The starting design is a nanobody modelled against a DUF6508 domain-containing protein from Neobacillus. All structures and binding effects described here come from computation, and none has been measured in a laboratory.

Target sequence: MNYKKQIDYIPYFANDKTEFCKWISGYPNYDDRLGDFINSIYETDLLKKDYLDDINGKITDKDIIKAIPTSNFELLKSILTYYVRQERFCDGIWAMAAKEKVFLKILYRLREIVGQ

Starting nanobody sequence: QVQLQESGGGSVQAGGSLRLSCVASGSIPSILFMDWYRQAPGKQRELVAGITIRGIIEYGDFVKGRFTISRDNAKNTVYLQMDSLKPEDTAVYYCAAKVYSESRKLTRYWGHGTQVTVSS

Backbone model:
């Protein structure tokens, strides 16, 4: 599977001046590029079934984020899936993951793993 | 610009079954996932089940194998088969869809809800 389309988002997520969403009446209005990124993830095989099994021992976001730089491919997919799917429970998770550089760290590690 | 219509609700005895349907219509460019939620009076809305465009399925903790979500992409329809119903399953059941539109917006749409009542 070729992940160049996703990895090419690294400059977007690395830009500290990007406003990833505007909050309108308590709901996130996501930046168009963030929406494009999320849609692209749903088109790939990067979203993993049973992803919680791989991260079950990590209690906090800090624990999950700390695992990214040394994760193998399967764990990385589970971490990505966690942040992409958590939006069902809390509006704004995608913007938080962007702002806190979680998606950026995931893409850096993905690039290392696939040799791009 | 997406409308969601739930159907299949009603009244049943405890231990009975119901099948809910949710049909999406309108301008439907890409549905990333569809979910079922429920809300009982005075309670918070809670996830029942969800299914993604690539077929990843998730259930709320209380489901414990009693409910099954499935989809028919050709009809833009998601089903919730509810078996072994209990009085505590009594709620309004809502369909929701997360849509990536041609305007590149990510929007959650909600249905109007369908009442499920389980009597002891």
């Amino acid at each position: 599977m070729n992940y160049k389309k996703q990895i090419d988002y690294i400059p977007y997520f690395a830009n500290d001046k990007t406003e990833f969403c505007k909050w309108i009446s308590g709901y996130p209005n996501y930046d168009d590029r963030l929406g494009d990124f999320i849609n692209s993830i749903y088109e790939t095989d990067l979203l993993k079934k049973d992803y919680l099994d791989d991260i079950n021992g990590k209690i906090t976001d800090k624990d999950i984020i700390k695992a990214i730089p040394t994760s193998n491919f399967e764990l990385l997919k589970s971490i990505l899936t966690y942040y992409v799917r958590q939006e069902r429970f809390c509006d704004g998770i995608w913007a938080m993951a962007a702002k806190e550089k979680v998606f950026l760290k995931i893409l850096y590690r993905l690039r290392e793993i696939v040799g791009q | 610009q997406v409308q969601l219509q739930e159907s299949g609700g009603g009244s049943v005895q405890a231990g009975g079954s119901l099948r809910l349907s949710c049909v999406a219509s309108g301008s439907i460019p890409s549905i990333l996932f569809m979910d079922w939620y429920r809300q009982a009076p005075g309670k918070q809305r809670e996830l029942v089940a969800g299914i993604t465009i690539r077929g990843i399925i998730e259930y709320g903790d209380f489901v414990k194998g009693r409910f099954t979500i499935s989809r028919d992409n050709a009809k833009n329809t998601v089903y919730l088969q509810m078996d072994s119903l209990k009085p505590e399953d009594t709620a309004v059941y809502y369909c929701a869809a997360k849509v990536y539109s041609e305007s590149r917006k990510l929007t959650r749409y909600w249905g109007h809800g369908t009442q499920v009542t389980v009597s002891s």

Residues are numbered sequentially along each chain, not by an antibody scheme. The binder's CDR1 and CDR2 loops gather around the target's Tyr42, with CDR2 also reaching the loop at target residues 44 to 47. CDR3 lies along the helix bearing the target's Asp32, Asp36 and Asn39, and extends to its Glu87 and Trp94. Each variant is compared with the template, the best design so far.

Does the R54Y variant retain less predicted affinity for the target than the template? Yes, it is predicted to retain far less. The binder's Arg54, in CDR2, hydrogen-bonds to the backbone of the target's Glu43 and Thr44 and rests against Thr44. With tyrosine, no reliable binding pose emerges. A rigid ring probably cannot replace arginine's flexible reach and multiple hydrogen-bond donors.

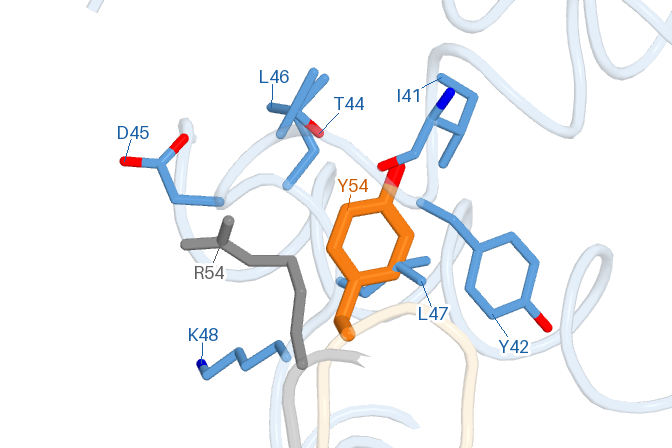
R54Y overlaid on the earlier pose near target Tyr42, Thr44 and Asp45, with the old side chain gray, the new one orange and the target's residues blue. These views use one predicted model apiece and draw its polar contacts as dashes; the description keeps to bonds found in a majority of the models.

Is S30L favourable or unfavourable for binding? Strongly unfavourable, by prediction. The binder's Ser30, in CDR1, only grazes the target's Asn39, yet the leucine variant has no dependable placement. So light a contact does not explain the loss, though a larger, greasier residue might disturb the loop.

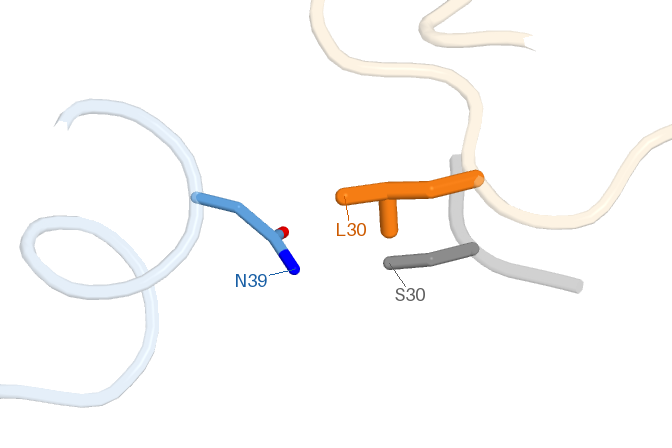
S30L beside the target's Asn39.

Suppose someone swaps in I56T. Would that be an upgrade? No, it is a large predicted downgrade. The binder's Ile56, in CDR2, sits against the target's Leu47, while the threonine variant cannot be placed with confidence. A shorter, more polar side chain likely covers this hydrophobic spot poorly.

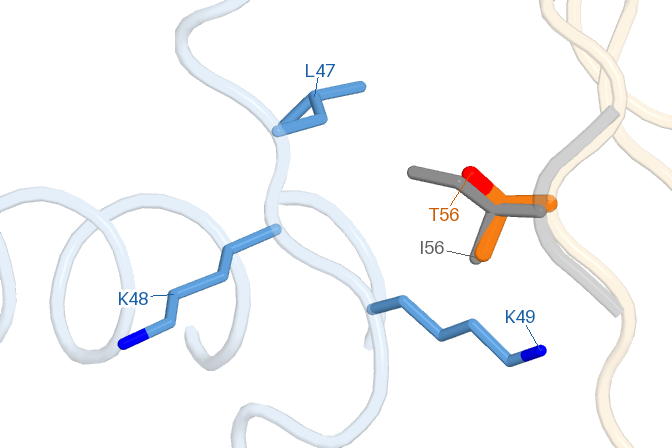
I56T overlaid on the earlier pose, with target Leu47, Lys48 and Lys49.

Is binding up, down or flat after Y100W/R104G? Sharply down, in the model. In CDR3, Tyr100 lies against the target's Gly35, Asp36 and Asn39 and hydrogen-bonds to Asp36, while Arg104 forms salt bridges with the target's Asp32 and Asp36. The variant's pose is uncertain. Losing both a hydroxyl and a positive charge beside this acidic patch could be costly, but the two effects cannot be separated.

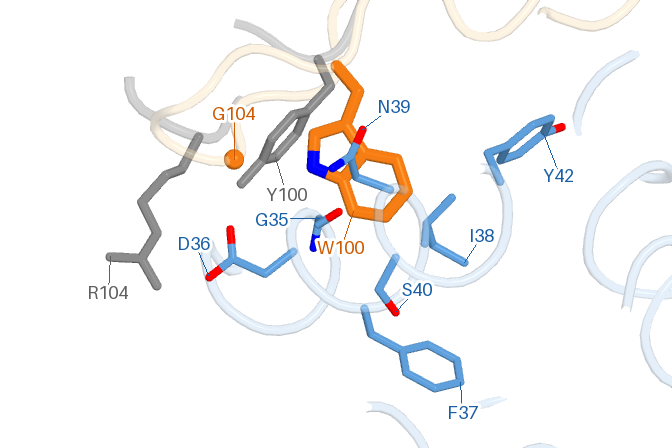
Y100W/R104G overlaid on the earlier pose, near target Gly35, Asp36 and Asn39.

A quick check on F33D: gain, loss or wash? A predicted gain. The binder's Phe33, in CDR1, nestles against the target's Tyr42, Arg88 and Trp94. Aspartate instead hydrogen-bonds to Tyr42 and forms a salt bridge with the target's Arg85. These polar pairings appear to outweigh the lost ring, even though binder Lys98 also loses touch with target Trp94, and binder Tyr100 with target Gly35. F33D joins the template.

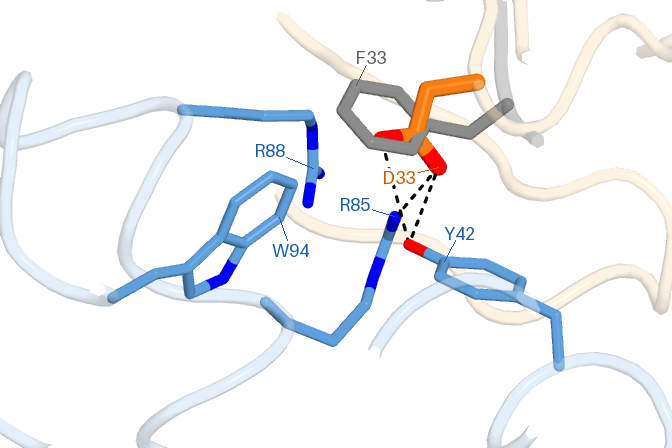
F33D among the target's Tyr42, Arg85, Arg88 and Trp94.

Is the Y100L variant expected to bind less well than the template? Yes, much weaker binding is predicted. The binder's Tyr100 hydrogen-bonds to the target's Asp36 and lies against Asp36 and Asn39. Leucine leaves no trustworthy pose, plausibly because it has neither the hydroxyl nor the flat ring to meet these polar residues.

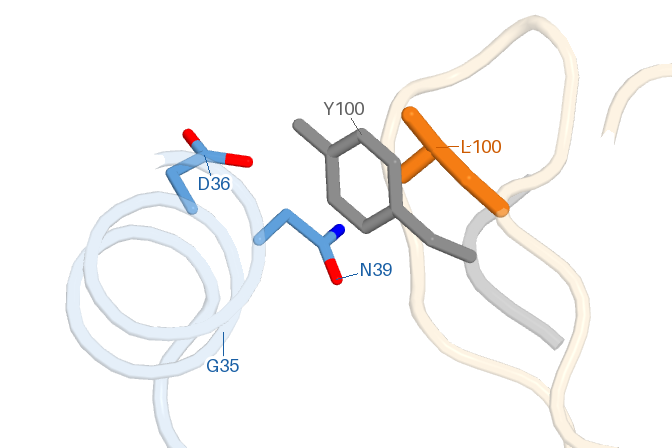
Y100L beside the target's Gly35, Asp36 and Asn39.

Does L106I leave the binder with less computed affinity than the template has? No, it is predicted to hold far more. At this CDR3 position, both side chains contact the target's Gly35, Ile38 and Trp94, and the binder's Arg108 gains a hydrogen bond to the backbone of target Arg88. The contacts hardly account for so large a gain; isoleucine's branching near the backbone may fit better or steady the loop. L106I is carried forward.

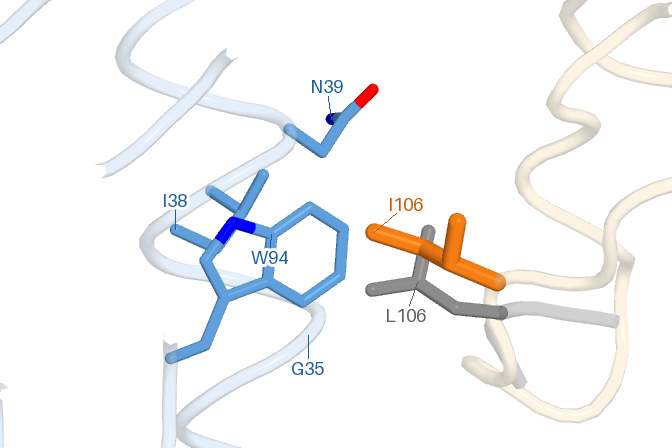
L106I with the target's Gly35, Ile38, Asn39 and Trp94.

Is I56L/T107R favourable or unfavourable? The prediction is favourable. In the current template, binder Ile56 touches only the target's Lys49, whereas leucine spans the target's Leu47, Lys48 and Lys49. CDR3 position 107 makes no lasting contact as threonine or arginine, and binder Glu58 comes away from target Tyr51. The broader packing is a plausible cause, but neither change is tested alone. Both enter the template.

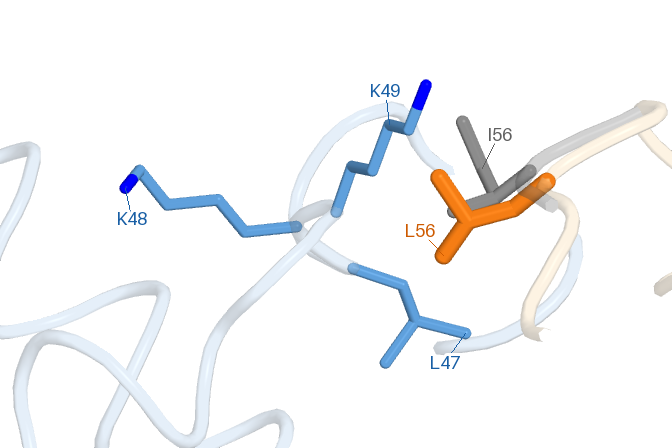
I56L against the target's Leu47, Lys48 and Lys49.

Would swapping in K98M/Y100L be an upgrade? No, the model makes it a steep downgrade. In CDR3, methionine trades Lys98's salt bridge with the target's Glu87 for packing against Glu87, Arg88 and Trp94. Leu100 keeps the target's Asn39 but loses Asp36. Binder Arg108 gains bonds to the target's Glu87 backbone and Asp91, apparently without compensating. Since Y100L has already fared badly alone, the effect of K98M is unclear.

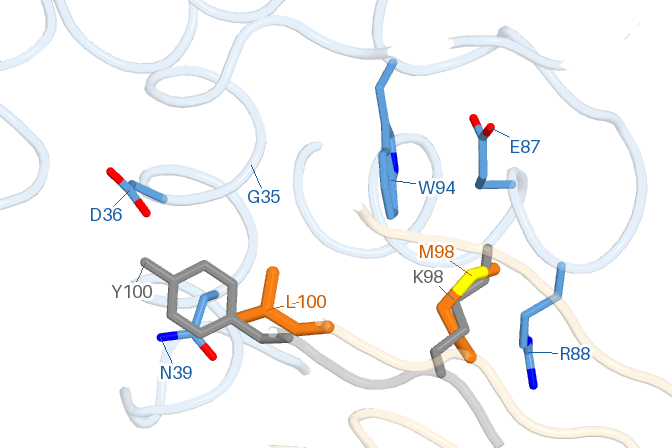
K98M/Y100L with target Asp36, Asn39, Glu87, Arg88 and Trp94.

Up, down or flat: binding after Y100L alone on the present template? Predicted binding is far down. Leucine touches the target's Asn39 but gives up tyrosine's hydrogen bond and packing with Asp36. The binder's Arg104 also loses its salt bridge to target Asp32 and its packing against Asp36, although binder Ile53 gains contact with target Tyr42. This suggests that Tyr100 helps position its CDR3 neighbour.

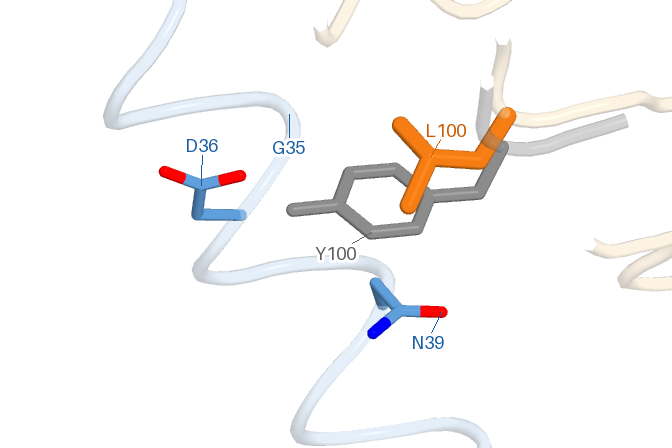
Y100L near the target's Gly35, Asp36 and Asn39.

Is Y100L/R108N a gain, a loss or a wash? A heavy computed loss. Besides removing the tyrosine that bonds to target Asp36, it shortens CDR3's Arg108, which lies against the target's Arg88 and hydrogen-bonds to its backbone. No convincing pose results. Y100L could explain this unaided, so little is learned about asparagine.

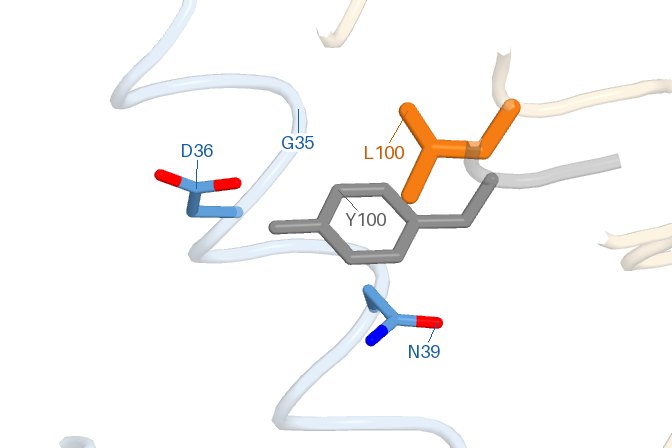
Y100L shown with target Gly35, Asp36 and Asn39.

Should the T52V variant be expected to bind less well than the template? Yes, weaker binding is expected. The binder's Thr52, in CDR2, rests on the target's Tyr42. Valine keeps that contact and adds the target's Arg85, which also gains a salt bridge with binder Asp35. These additions do not explain the decline. The side chains are similar in size, so threonine's hydroxyl may simply suit these partly polar surroundings better than a methyl group.

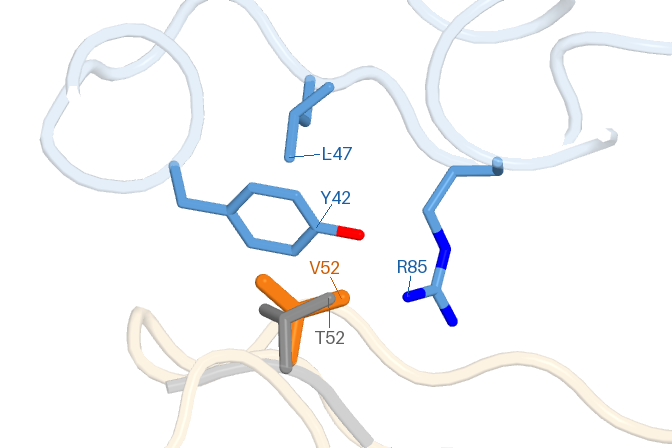
T52V with the target's Tyr42, Leu47 and Arg85.

Does the Y100L/S103N variant retain less modelled affinity than the template? Yes, far less is predicted. CDR3 position 103 only brushes the target's Asp32, whether serine or asparagine. Leu100 again keeps just the target's Asn39, and binder Arg104 stops packing against target Asp36. The pattern resembles Y100L alone, with no sign of rescue.

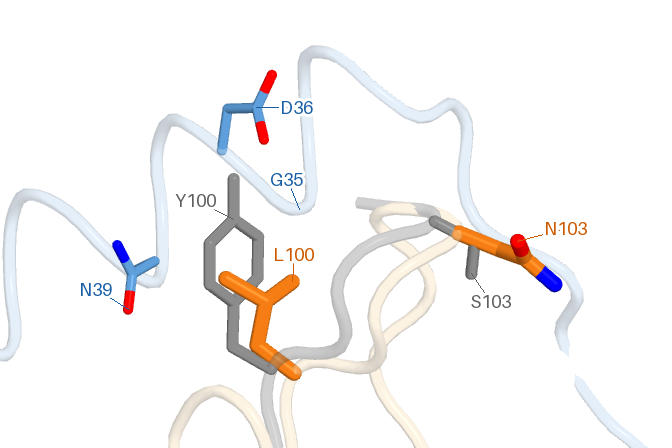
Y100L/S103N near the target's Gly35, Asp36 and Asn39.

Is L56W/I106M favourable or unfavourable for binding? It is modelled as very unfavourable. Trp56 touches the same target residues as leucine, Leu47 to Lys49, and Met106 adds the target's Asn39 to isoleucine's partners. Elsewhere, binder Tyr37 and Arg108 gain hydrogen bonds to the target backbone, and binder Arg54 switches from the backbone of target Glu43 to that of Tyr42. Binder Leu32 loses target Asn39, and binder Thr52 loses target Tyr42. The larger side chains may shift the whole fit, though neither can be singled out.

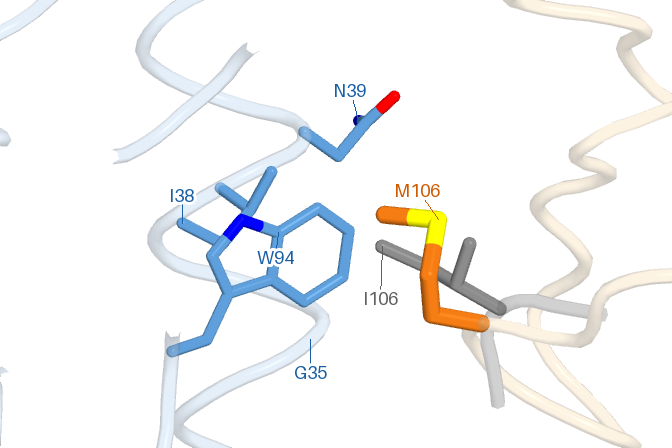
I106M among the target's Gly35, Ile38, Asn39 and Trp94.

Suppose L56Y is swapped in. Is that an upgrade? No, a major downgrade is predicted. Tyrosine at binder position 56 keeps the target's Lys48 and Lys49 and adds a hydrogen bond to the Lys48 backbone, but loses the target's Leu47. A compact aliphatic side chain seems to suit this loop better than an aromatic ring.

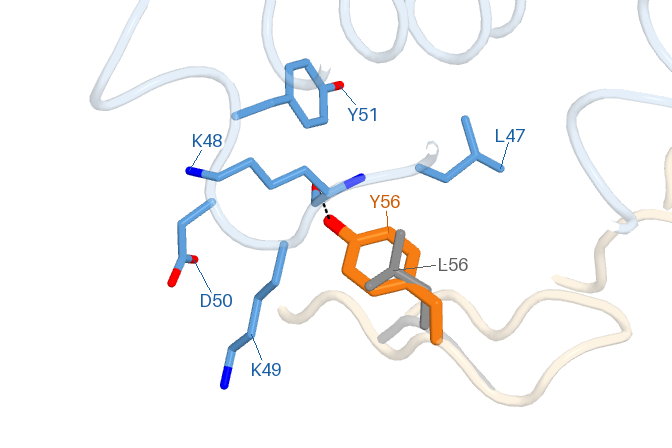
L56Y beside target residues Leu47 through Tyr51.

Does binding go up, go down or stay flat after T52I? It goes a long way down, by computation. Like the binder's Thr52, isoleucine contacts the target's Tyr42, and it also reaches the target's Leu47. The predicted penalty exceeds valine's, which would fit a cost for losing the hydroxyl and a further cost for added bulk.

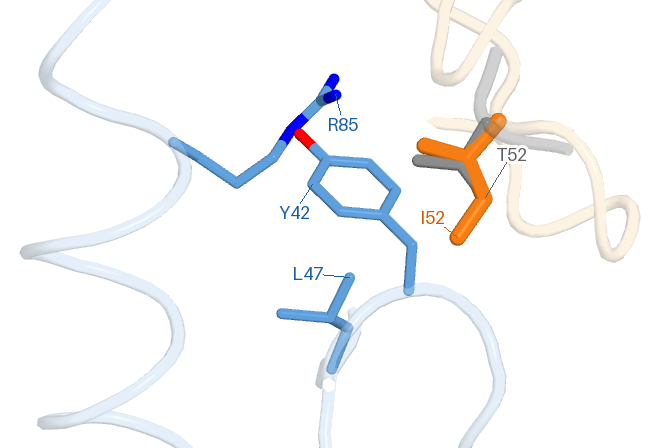
T52I with the target's Tyr42, Leu47 and Arg85.

A quick check on L32H: gain, loss or wash? A large predicted loss. The binder's Leu32, in CDR1, tucks against the target's Asn39 and Tyr42, whereas the histidine variant finds no secure pose. A polar, rigid ring is probably a poor substitute for leucine against the tyrosine.

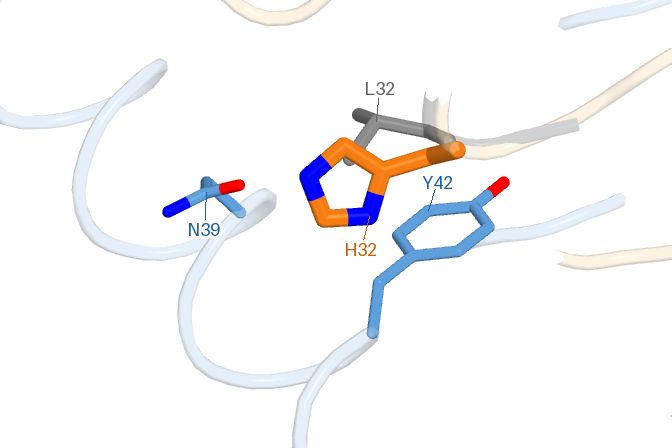
L32H overlaid on the earlier pose, with target Asn39 and Tyr42.

The best design overall carries F33D/I56L/L106I/T107R. It is predicted to bind far better than the starting design, and its interface is modelled with confidence.

Its sequence is: QVQLQESGGGSVQAGGSLRLSCVASGSIPSILDMDWYRQAPGKQRELVAGITIRGLIEYGDFVKGRFTISRDNAKNTVYLQMDSLKPEDTAVYYCAAKVYSESRKIRRYWGHGTQVTVSS

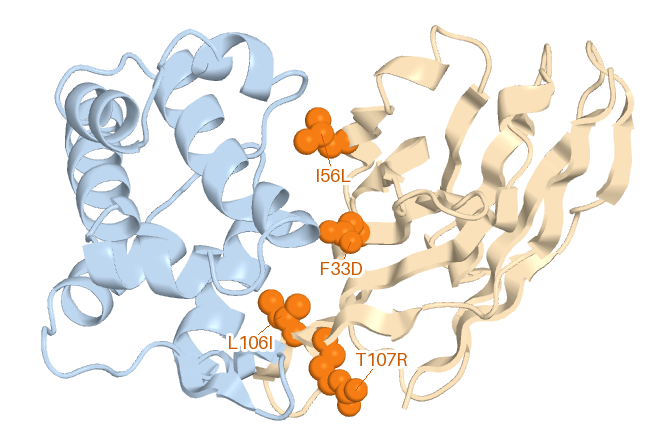
The whole final complex, with the target pale blue, the binder pale orange and side chains that differ from the start as orange spheres.

The predictions favour a binder that meets this target's charges with complementary polar groups. That means aspartate at binder position 33 for the target's Tyr42 and Arg85, tyrosine at 100 for its Asp36, and arginine at 54 for the backbone of its Glu43 and Thr44. The best design also keeps salt bridges from binder Arg104 and Lys105 to target Asp32, binder Lys98 to target Glu87, and binder Glu58 to target Arg88, though their individual worth is untested.

For packing, the predictions favour medium-sized aliphatic residues: isoleucine at binder position 106 against the target's Ile38 and Trp94, leucine at 32 against its Tyr42, and probably leucine at 56 along its Leu47 to Lys49 loop. Binder positions 30 and 52 fare best with their small, hydroxyl-bearing serine and threonine. The changes to avoid are leucine at 30 or 100, valine or isoleucine at 52, histidine at 32, tyrosine at 54, and threonine or an aromatic ring at 56, even where they add contacts.